# Mutating a minibinder against TraO

The target was the conjugal transfer protein TraO from the Telluria group.

Target sequence: MSQRVLVMNGQRLLQSESDGKWVTNKVDKAGQLKPGIYRLDAAQPADKAKSHLGVIVHADRQSVFQQSGQSLVRHDADAFAQTPAHGAAARIEYAQGKASCEQEGQQVRRGIRR

Starting binder sequence: SYMTWRELKRLMRNYMREVKELASDRLYKKWSRKFRRIGRDIEVFERTVKDENDIREVIEFLAKYMENYFKDFLAEVKEEEAAQ

In silico complex, binder last:
């Protein structure tokens, strides 16, 4: 089953394909995501030797997807102490097999569990 | 059978014309902004979506999305008329 994110009209639409048809499974605010189609199944594995800067497109229990320049990059979710939220730009870097994530302009808005 | 980008943009312009014709000044300010934002996204998708199947699916989605937005607009118009 293929997945994509469609961004339009300030909305982020998480979609899955079944039998050649795309179904919208969730709608969120787009945040800093630019309009377009982000094919999650075509994402490239992250090069852990590099620093990756870009907007988080989608995150689930298995993967964190980031638009870094012209490339959609897939990071393993278990490399993070806390899964990054979609919709904001982040810098992702690796050290000792662990991913650090610093999100631009959004860090002061913590508080779902607090 | 397939709607084109040109036909989708014409549909958006037709909705804008109806919003201008039917809306009070207050509703026009609100709803014209909403439809203009969709119009800008159509321009972006036209430039960036290359795969033929994606093009058809995005156009179909946007046409339905605008139809639903217009239904919401009409409901607000009727609510304002009922409050006269």
């Amino acid at each position: 089953m293929s997945q994509r994110v469609l961004v339009m009209n300030g909305q982020r639409l998480l979609q899955s394909e079944s039998d050649g048809k795309w179904v919208t499974n969730k709608v969120d605010k787009a945040g800093q995501l630019k309009p377009g189609i982000y094919r999650l199944d075509a994402a490239q594995p992250a090069d852990k030797a590099k620093s990756h800067l870009g907007v988080i497109v989608h995150a689930d229990r298995q993967s964190v997807f980031q638009q870094s320049g012209q490339s959609l990059v897939r990071h393993d979710a278990d490399a993070f102490a806390q899964t990054p939220a979609h919709g904001a730009a982040a810098r992702i870097e690796y050290a000792q097999g662990k991913a650090s994530c610093e999100q631009e302009g959004q860090q002061v808005r913590r508080g779902i569990r607090r | 059978s397939y709607m084109t980008w040109r036909e989708l943009k014409r549909l958006m312009r037709n909705y804008m014309r109806e919003v201008k014709e039917l809306a009070s000044d207050r509703l026009y300010k609100k709803w014209s902004r909403k439809f203009r934002r969709i119009g800008r996204d159509i321009e972006v998708f036209e430039r960036t979506v290359k795969d033929e199947n994606d093009i058809r699916e995005v156009i179909e989605f946007l046409a339905k999305y605008m139809e639903n937005y217009f239904k919401d607009f009409l409901a607000e118009v009727k609510e304002e008329e009922a409050a006269q």

Every structure and binding outcome here was predicted from models of the binder with its target, and none was measured.

## Trial 1: V49L/Y69R

V49L/Y69R scored about level with the starting design, which remained the template, the best design so far and the basis for the next trial. In the binder's loop, leucine at 49 rested against target I37 just as valine had. On helix 3, Y69 had hydrogen-bonded to target N9, whereas arginine found no lasting partner. Binder V44 also left target P35, yet these losses carried no evident net cost.

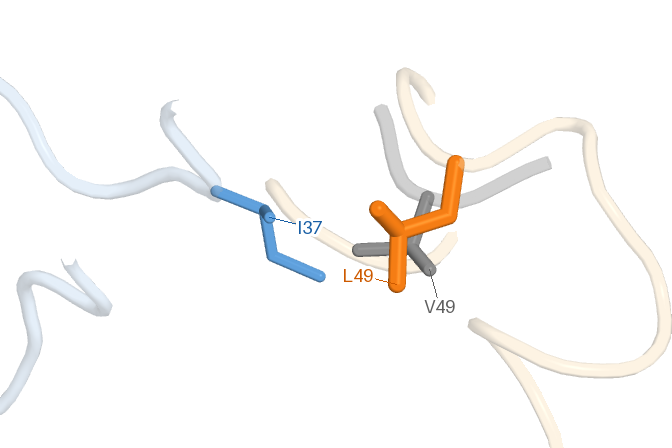
V49L beside target I37, with the old side chain in gray, the new one in orange and the target residue in blue. Here and below, any dashes link polar atoms that lie close in one sampled model; the discussion ignores those that don't recur across predictions.

## Trial 2: F61W/Y65S

Predicted binding was essentially unchanged by F61W/Y65S, so the template stayed. Tryptophan at 61, on helix 3, kept phenylalanine's contacts with target M8 and L13 but not L6. Y65 had covered target M8 and N9 and hydrogen-bonded to N9 and Q11, while serine only grazed N9. Binder V58 lost target I37 too. Either the tyrosine's contacts were worth little, or the mutations offset each other.

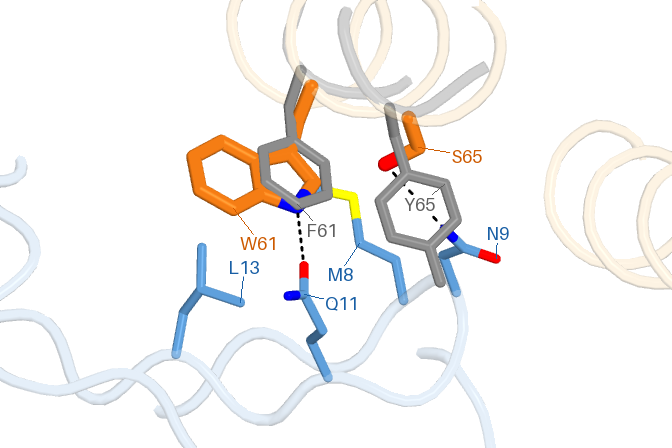
F61W/Y65S near target M8, N9, Q11 and L13, with the old binder laid onto the new pose.

## Trial 3: D41W/Y65M

D41W/Y65M was predicted to weaken binding and was dropped. D41, on helix 2, had lain against target M8 and P35 and hydrogen-bonded to the backbone of N9. The variant could not be placed reliably, so its contacts were unknown. A bulky indole cannot accept a hydrogen bond as aspartate does, which may explain the result, although methionine also removed the hydroxyl of Y65.

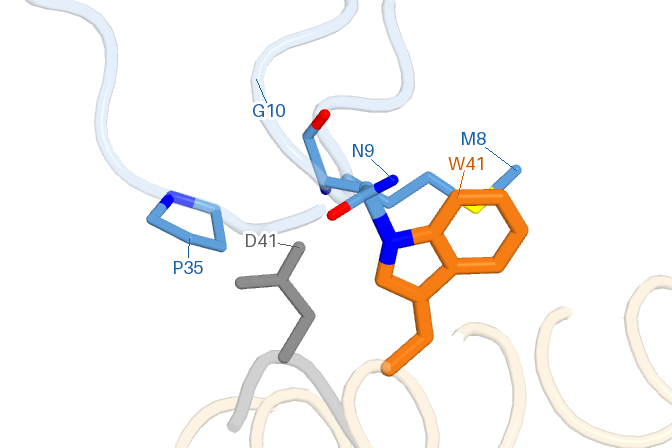
D41W with target M8, N9, G10 and P35.

## Trial 4: F45S/Y65N

The F45S/Y65N variant scored below the template and was set aside. The ring of F45, on helix 2, had spanned a largely nonpolar patch formed by target L6, M8, P35 and G36. No dependable binding mode emerged for the variant. Serine was probably too small and polar to cover that patch, though replacing Y65 could have contributed.

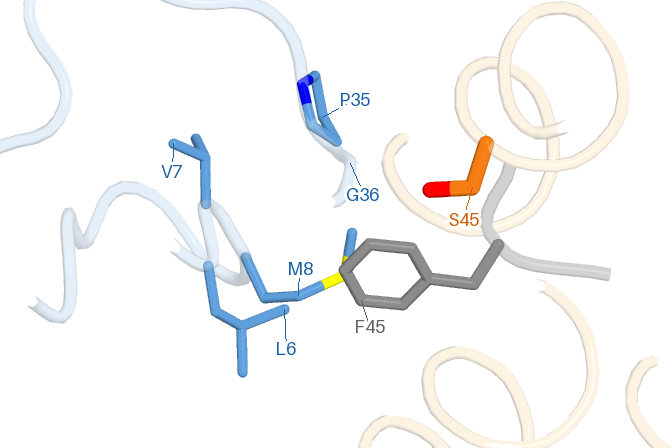
F45S facing target L6, V7, M8, P35 and G36.

## Trial 5: F45S/D54S

Combining F45S with D54S was predicted to weaken binding, and neither was kept. Besides the aromatic ring, this pair removed the carboxylate on helix 3 that had formed a salt bridge with target R39. The binder's placement was again uncertain. A repeated decline with F45S pointed toward a need for the ring, without isolating its effect.

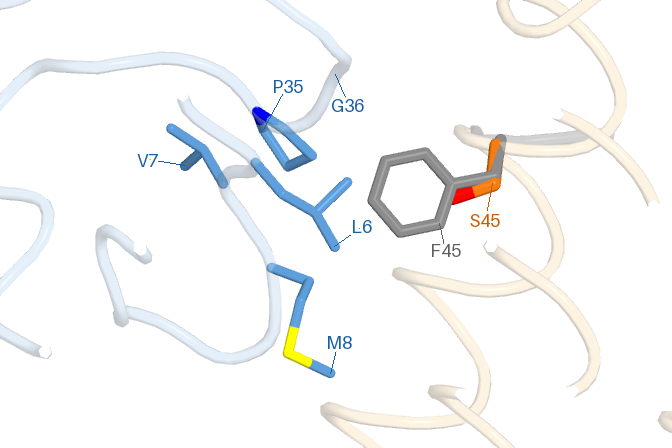
F45S near target L6, M8, P35 and G36, with the variant laid onto the earlier design's pose.

## Trial 6: R37P/D41L

R37P/D41L scored below the template and was discarded. On helix 2, R37 had leaned on target N9 while D41 bonded to that residue's backbone. The variant gave no trustworthy complex to inspect, but either mutation could have hurt: proline tends to disrupt a helix, and a leucine side chain cannot form hydrogen bonds.

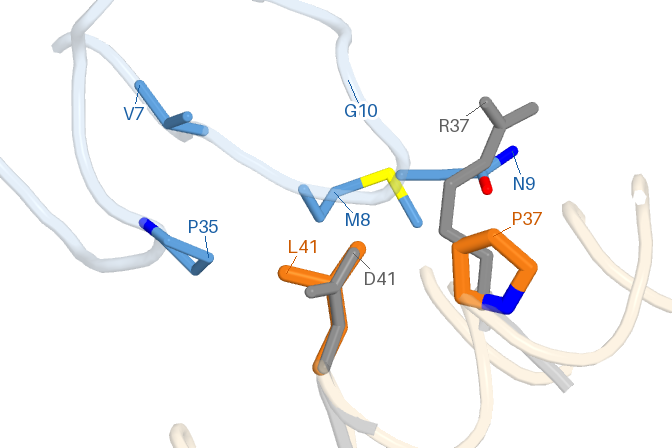
R37P/D41L near target M8, N9, G10 and P35, with the variant superimposed on the earlier design's pose.

## Trial 7: V58I/E60R

V58I/E60R was predicted to strengthen binding greatly and became the new template. Both positions lay on helix 3. Valine at 58 had touched target I37, whereas the slightly larger isoleucine met target L6. Neither glutamate nor arginine at 60 held a steady contact with TraO.

Elsewhere, binder E57 gained a hydrogen bond to target Q15, and binder Y69 settled against target N9. The binder also gave up contacts from D41 to target M8 and F61 to target L6, and the hydrogen bond from Y65 to target N9. Isoleucine may have fitted the nonpolar surface better, or the charge reversal may have acted indirectly; the trial could not separate them.

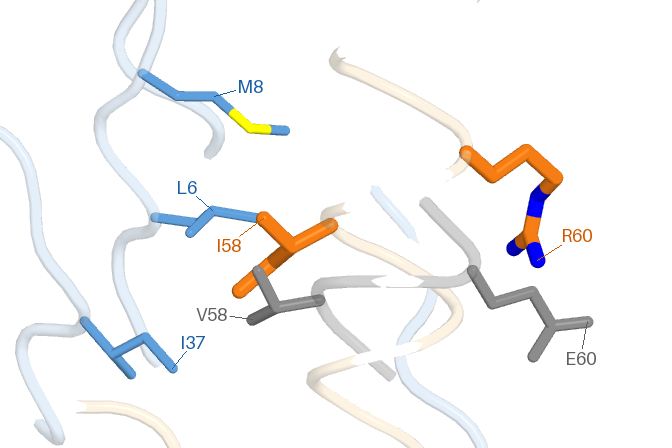
V58I/E60R with target L6, M8 and I37.

## Trial 8: F45D/E57D

F45D/E57D scored far below the new template and was rejected. F45 had covered the patch around target L6 and P35, and E57 had formed a salt bridge with target R4 and a hydrogen bond to Q15. With no reliable complex for the variant, the explanation rested on chemistry. Aspartate at 45 would bring a charge onto a nonpolar surface, while at 57 it would keep the charge but shorten its reach.

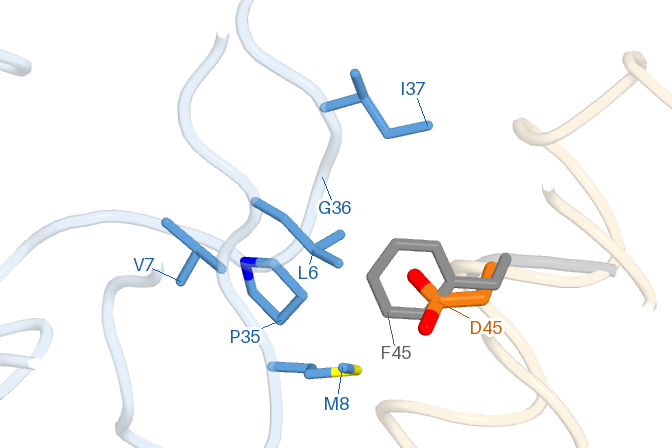
F45D near target L6, M8, P35, G36 and I37, with the variant laid onto the earlier design's pose.

## Trial 9: L62F/E81K

Much weaker binding was predicted for L62F/E81K, so the template stood. On helix 3, phenylalanine at 62 touched target M8 as leucine had, and position 81 had no stable target contact before or after. Binder E57 traded its bond to target Q15 for contact with W22. Binder Y65 regained a hydrogen bond to target N9 but stopped packing against Q11, and binder Y69 no longer rested on N9. The larger ring may have shifted how the helix sat.

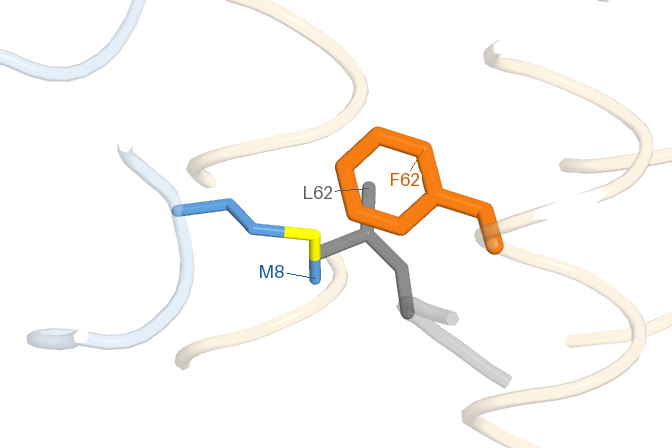
L62F next to target M8.

## Trial 10: E21R/R37Q

E21R/R37Q was predicted to weaken binding sharply and was not carried forward. Position 21, on helix 1, had no persistent target partner in either form. Glutamine at 37 still touched target N9 but lacked the hydrogen bond that arginine made in this template. Binder D54 lost its salt bridge to target R4 and its contact with I37, and binder F45 left target P35. New contacts from binder D41, E57 and F61 apparently did not compensate.

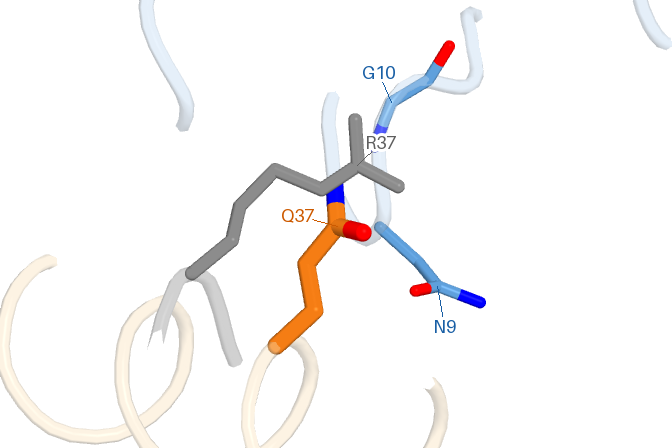
R37Q beside target N9 and G10.

## Trial 11: R37Y/D41M

The R37Y/D41M pair scored far below the template, which was retained. R37 and D41 had both hydrogen-bonded to target N9, with D41 also touching target P35. The modeled variant had no well-defined position on TraO. As in trials 3 and 6, a hydrophobic replacement for D41 accompanied a decline, suggesting that the target backbone here preferred a small polar partner.

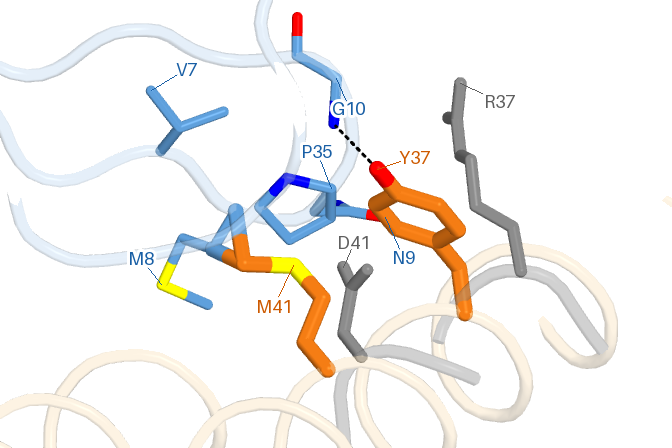
R37Y/D41M with target V7, M8, N9, G10 and P35.

## Trial 12: V44L/L62F

With V44L/L62F, predicted binding weakened greatly, and both mutations were dropped. Leucine at 44, on helix 2, made fuller contact with target P35 than valine's glancing touch, and F62 again met target M8. As in trial 9, binder E57 lost its bond to target Q15 and binder Y69 its packing against target N9, although binder F61 and Y65 gained contacts. That recurrence cast suspicion on L62F, which was never tested alone.

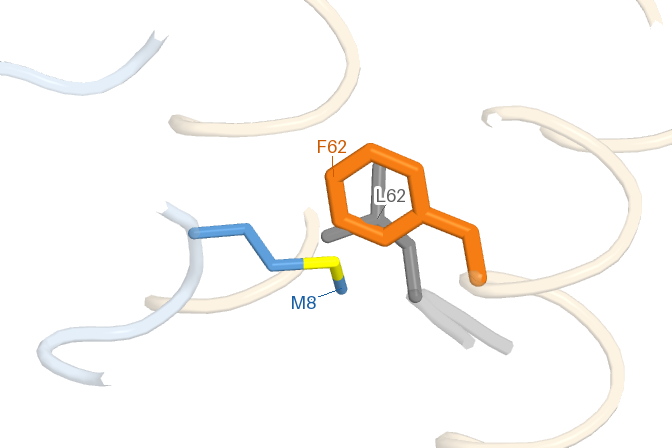
L62F against target M8.

## Trial 13: F45M/F61P

F45M/F61P scored far below the template and went no further. Methionine at 45 kept target P35 and G36 but missed L6 and M8. Proline at 61 touched target L6 in place of M8 and L13, and may have distorted helix 3. Binder I38, V49 and D54 also lost their links to target N9, I37 and R4, respectively. Stripping both rings from target M8 plausibly undermined the hydrophobic center of the interface.

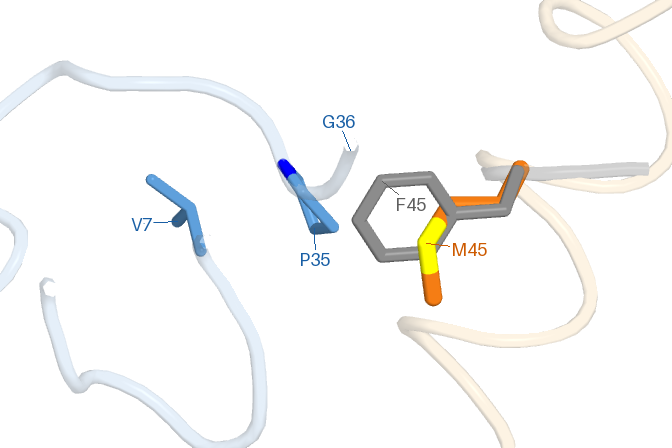
F45M near target V7, P35 and G36, with the old binder laid onto the new pose.

## Trial 14: E57F/Y69S

E57F/Y69S was predicted to weaken binding severely, leaving the template in place. Phenylalanine could not reproduce the polar bonds from E57 to target R4 and Q15, and serine was probably too short to reach target N9 as Y69 had. The variant's docking was too uncertain to show which change mattered more.

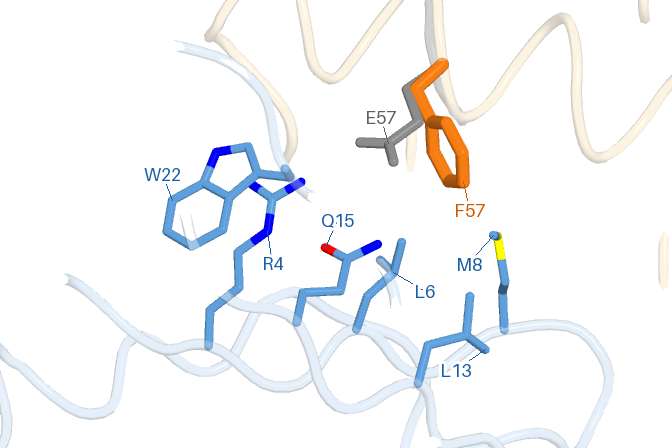
E57F near target R4, L6, Q15 and W22, with the variant superimposed on the earlier design's pose.

## Trial 15: E43A/Y65S

E43A/Y65S scored above the template and replaced it, joining V58I/E60R. Position 43, on helix 2, made no consistent target contact as glutamate or alanine. Y65 had lain across target M8, N9 and Q11 and hydrogen-bonded to Q11, while serine merely brushed N9. Binder I58 picked up target M8 as binder L62 released it.

The contacts alone did not explain the gain. Alanine may have stabilized its helix, or serine may have let the binder settle differently. Y65S had brought no net change alongside F61W in trial 2, so any benefit from it probably depended on its surroundings.

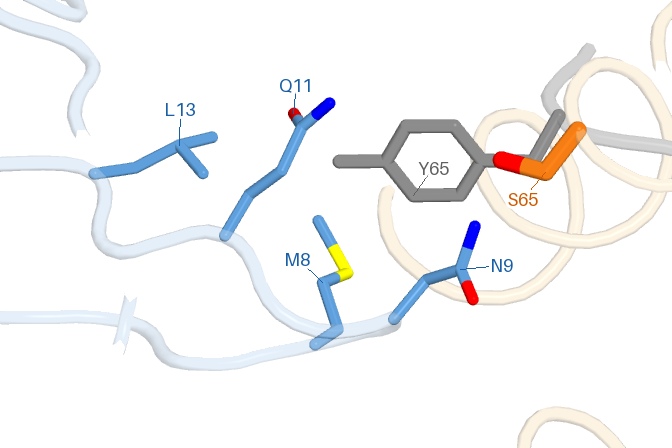
Y65S with target M8, N9, Q11 and L13.

## Trial 16: I42M/S65Y

I42M/S65Y was predicted to weaken binding greatly relative to the new template and was rejected. The restored tyrosine recovered its contacts with target M8, N9 and Q11, while binder I58 gained target I37 and binder F61 gained target L6. Position 42, on helix 2, had no steady hold on the target either way. Added contacts thus failed to account for the outcome. The result fitted a preference for serine at 65 here, but methionine might instead have disturbed the binder's own packing.

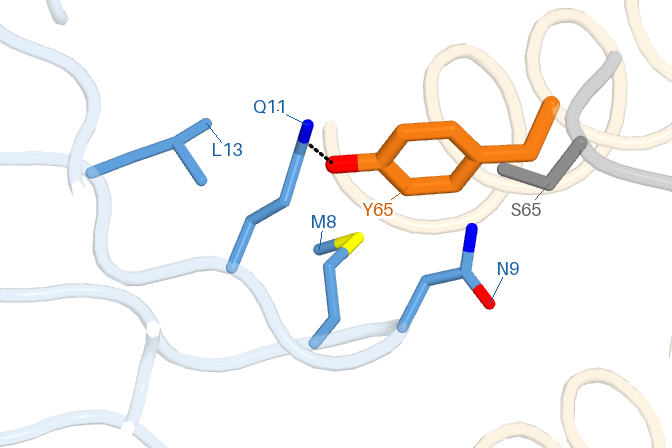
S65Y with target M8, N9, Q11 and L13.

## Trial 17: E57M/F61K

E57M/F61K scored on a par with the template and was not adopted. Methionine at 57 exchanged the polar bonds to target R4 and Q15 for contact with L6. Lysine at 61 kept target M8 and added L13, presumably through the nonpolar stretch of its side chain. Binder L62 regained target M8 as I58 lost it. New hydrophobic contact may have balanced the missing polar bonds.

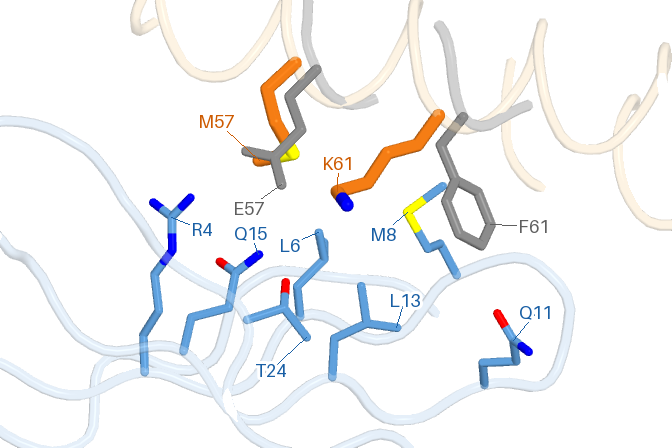
E57M/F61K among target R4, L6, M8, L13 and Q15.

## Trial 18: I58F/Y69L

I58F/Y69L scored far below the template and was discarded. I58 had nestled against target L6 and M8, and Y69 had both touched and hydrogen-bonded to target N9. No convincing arrangement was found for the variant. Phenylalanine may have been too bulky at 58, and leucine lacked tyrosine's hydroxyl, although losing that bond had been tolerated in trial 1.

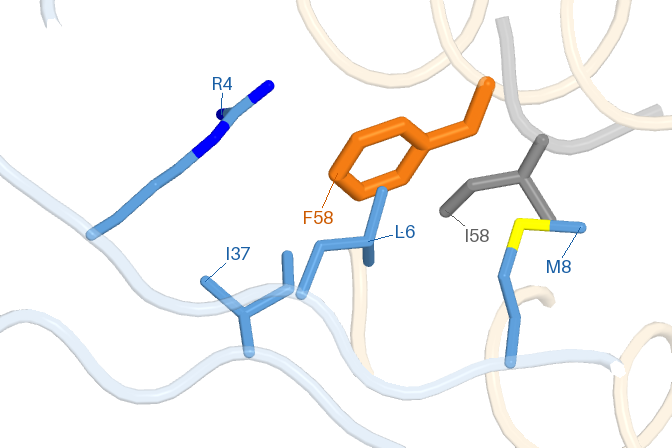
I58F with target R4, L6, M8 and I37.

## What the predictions favored

The best design came from trial 15. It carried E43A/V58I/E60R/Y65S, scored far above the starting design and had a confidently modeled interface.

Final binder sequence: SYMTWRELKRLMRNYMREVKELASDRLYKKWSRKFRRIGRDIAVFERTVKDENDIREIIRFLAKSMENYFKDFLAEVKEEEAAQ

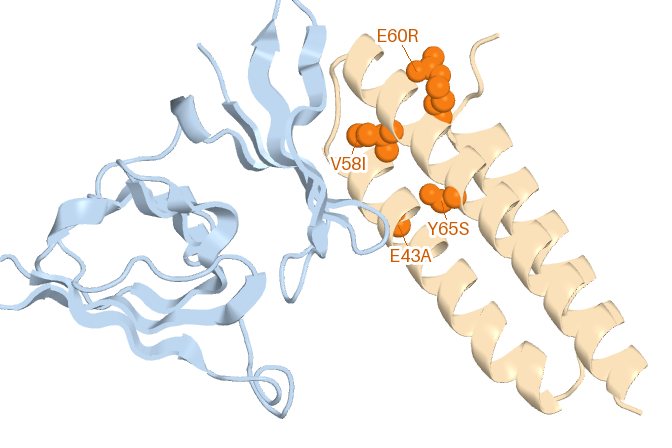
The whole final complex, with the target in pale blue, the binder in pale orange and side chains that differ from the start as orange spheres.

The predictions favored a hydrophobic center with well-matched side chains: an aromatic F45 over target L6, M8, P35 and G36, and a branched I58 against target L6 and M8. Binder F61 also covered M8, though tryptophan and lysine were tolerated there in particular pairings. At the edge, the binder's small nonpolar V44 and V49 met target P35 and I37.

Around that center, the favored design supplied polar partners. Binder R37, D41 and Y69 hydrogen-bonded to target N9, with aspartate engaging its backbone and binder I38 lying alongside. The binder's acidic D54 and E57 paired with target R4, and E57 also bonded to target Q15, although methionine could stand in at 57 together with F61K. A small serine sufficed at 65, while A43 and R60 came along without steady target contacts.

The changes to avoid, by these predictions, were small or charged residues at 45, hydrophobic residues at 41, replacement of R37, phenylalanine at 57, 58 or 62, and proline within the contacting helices. Because the mutations always came in pairs, each preference for an individual position remained an inference.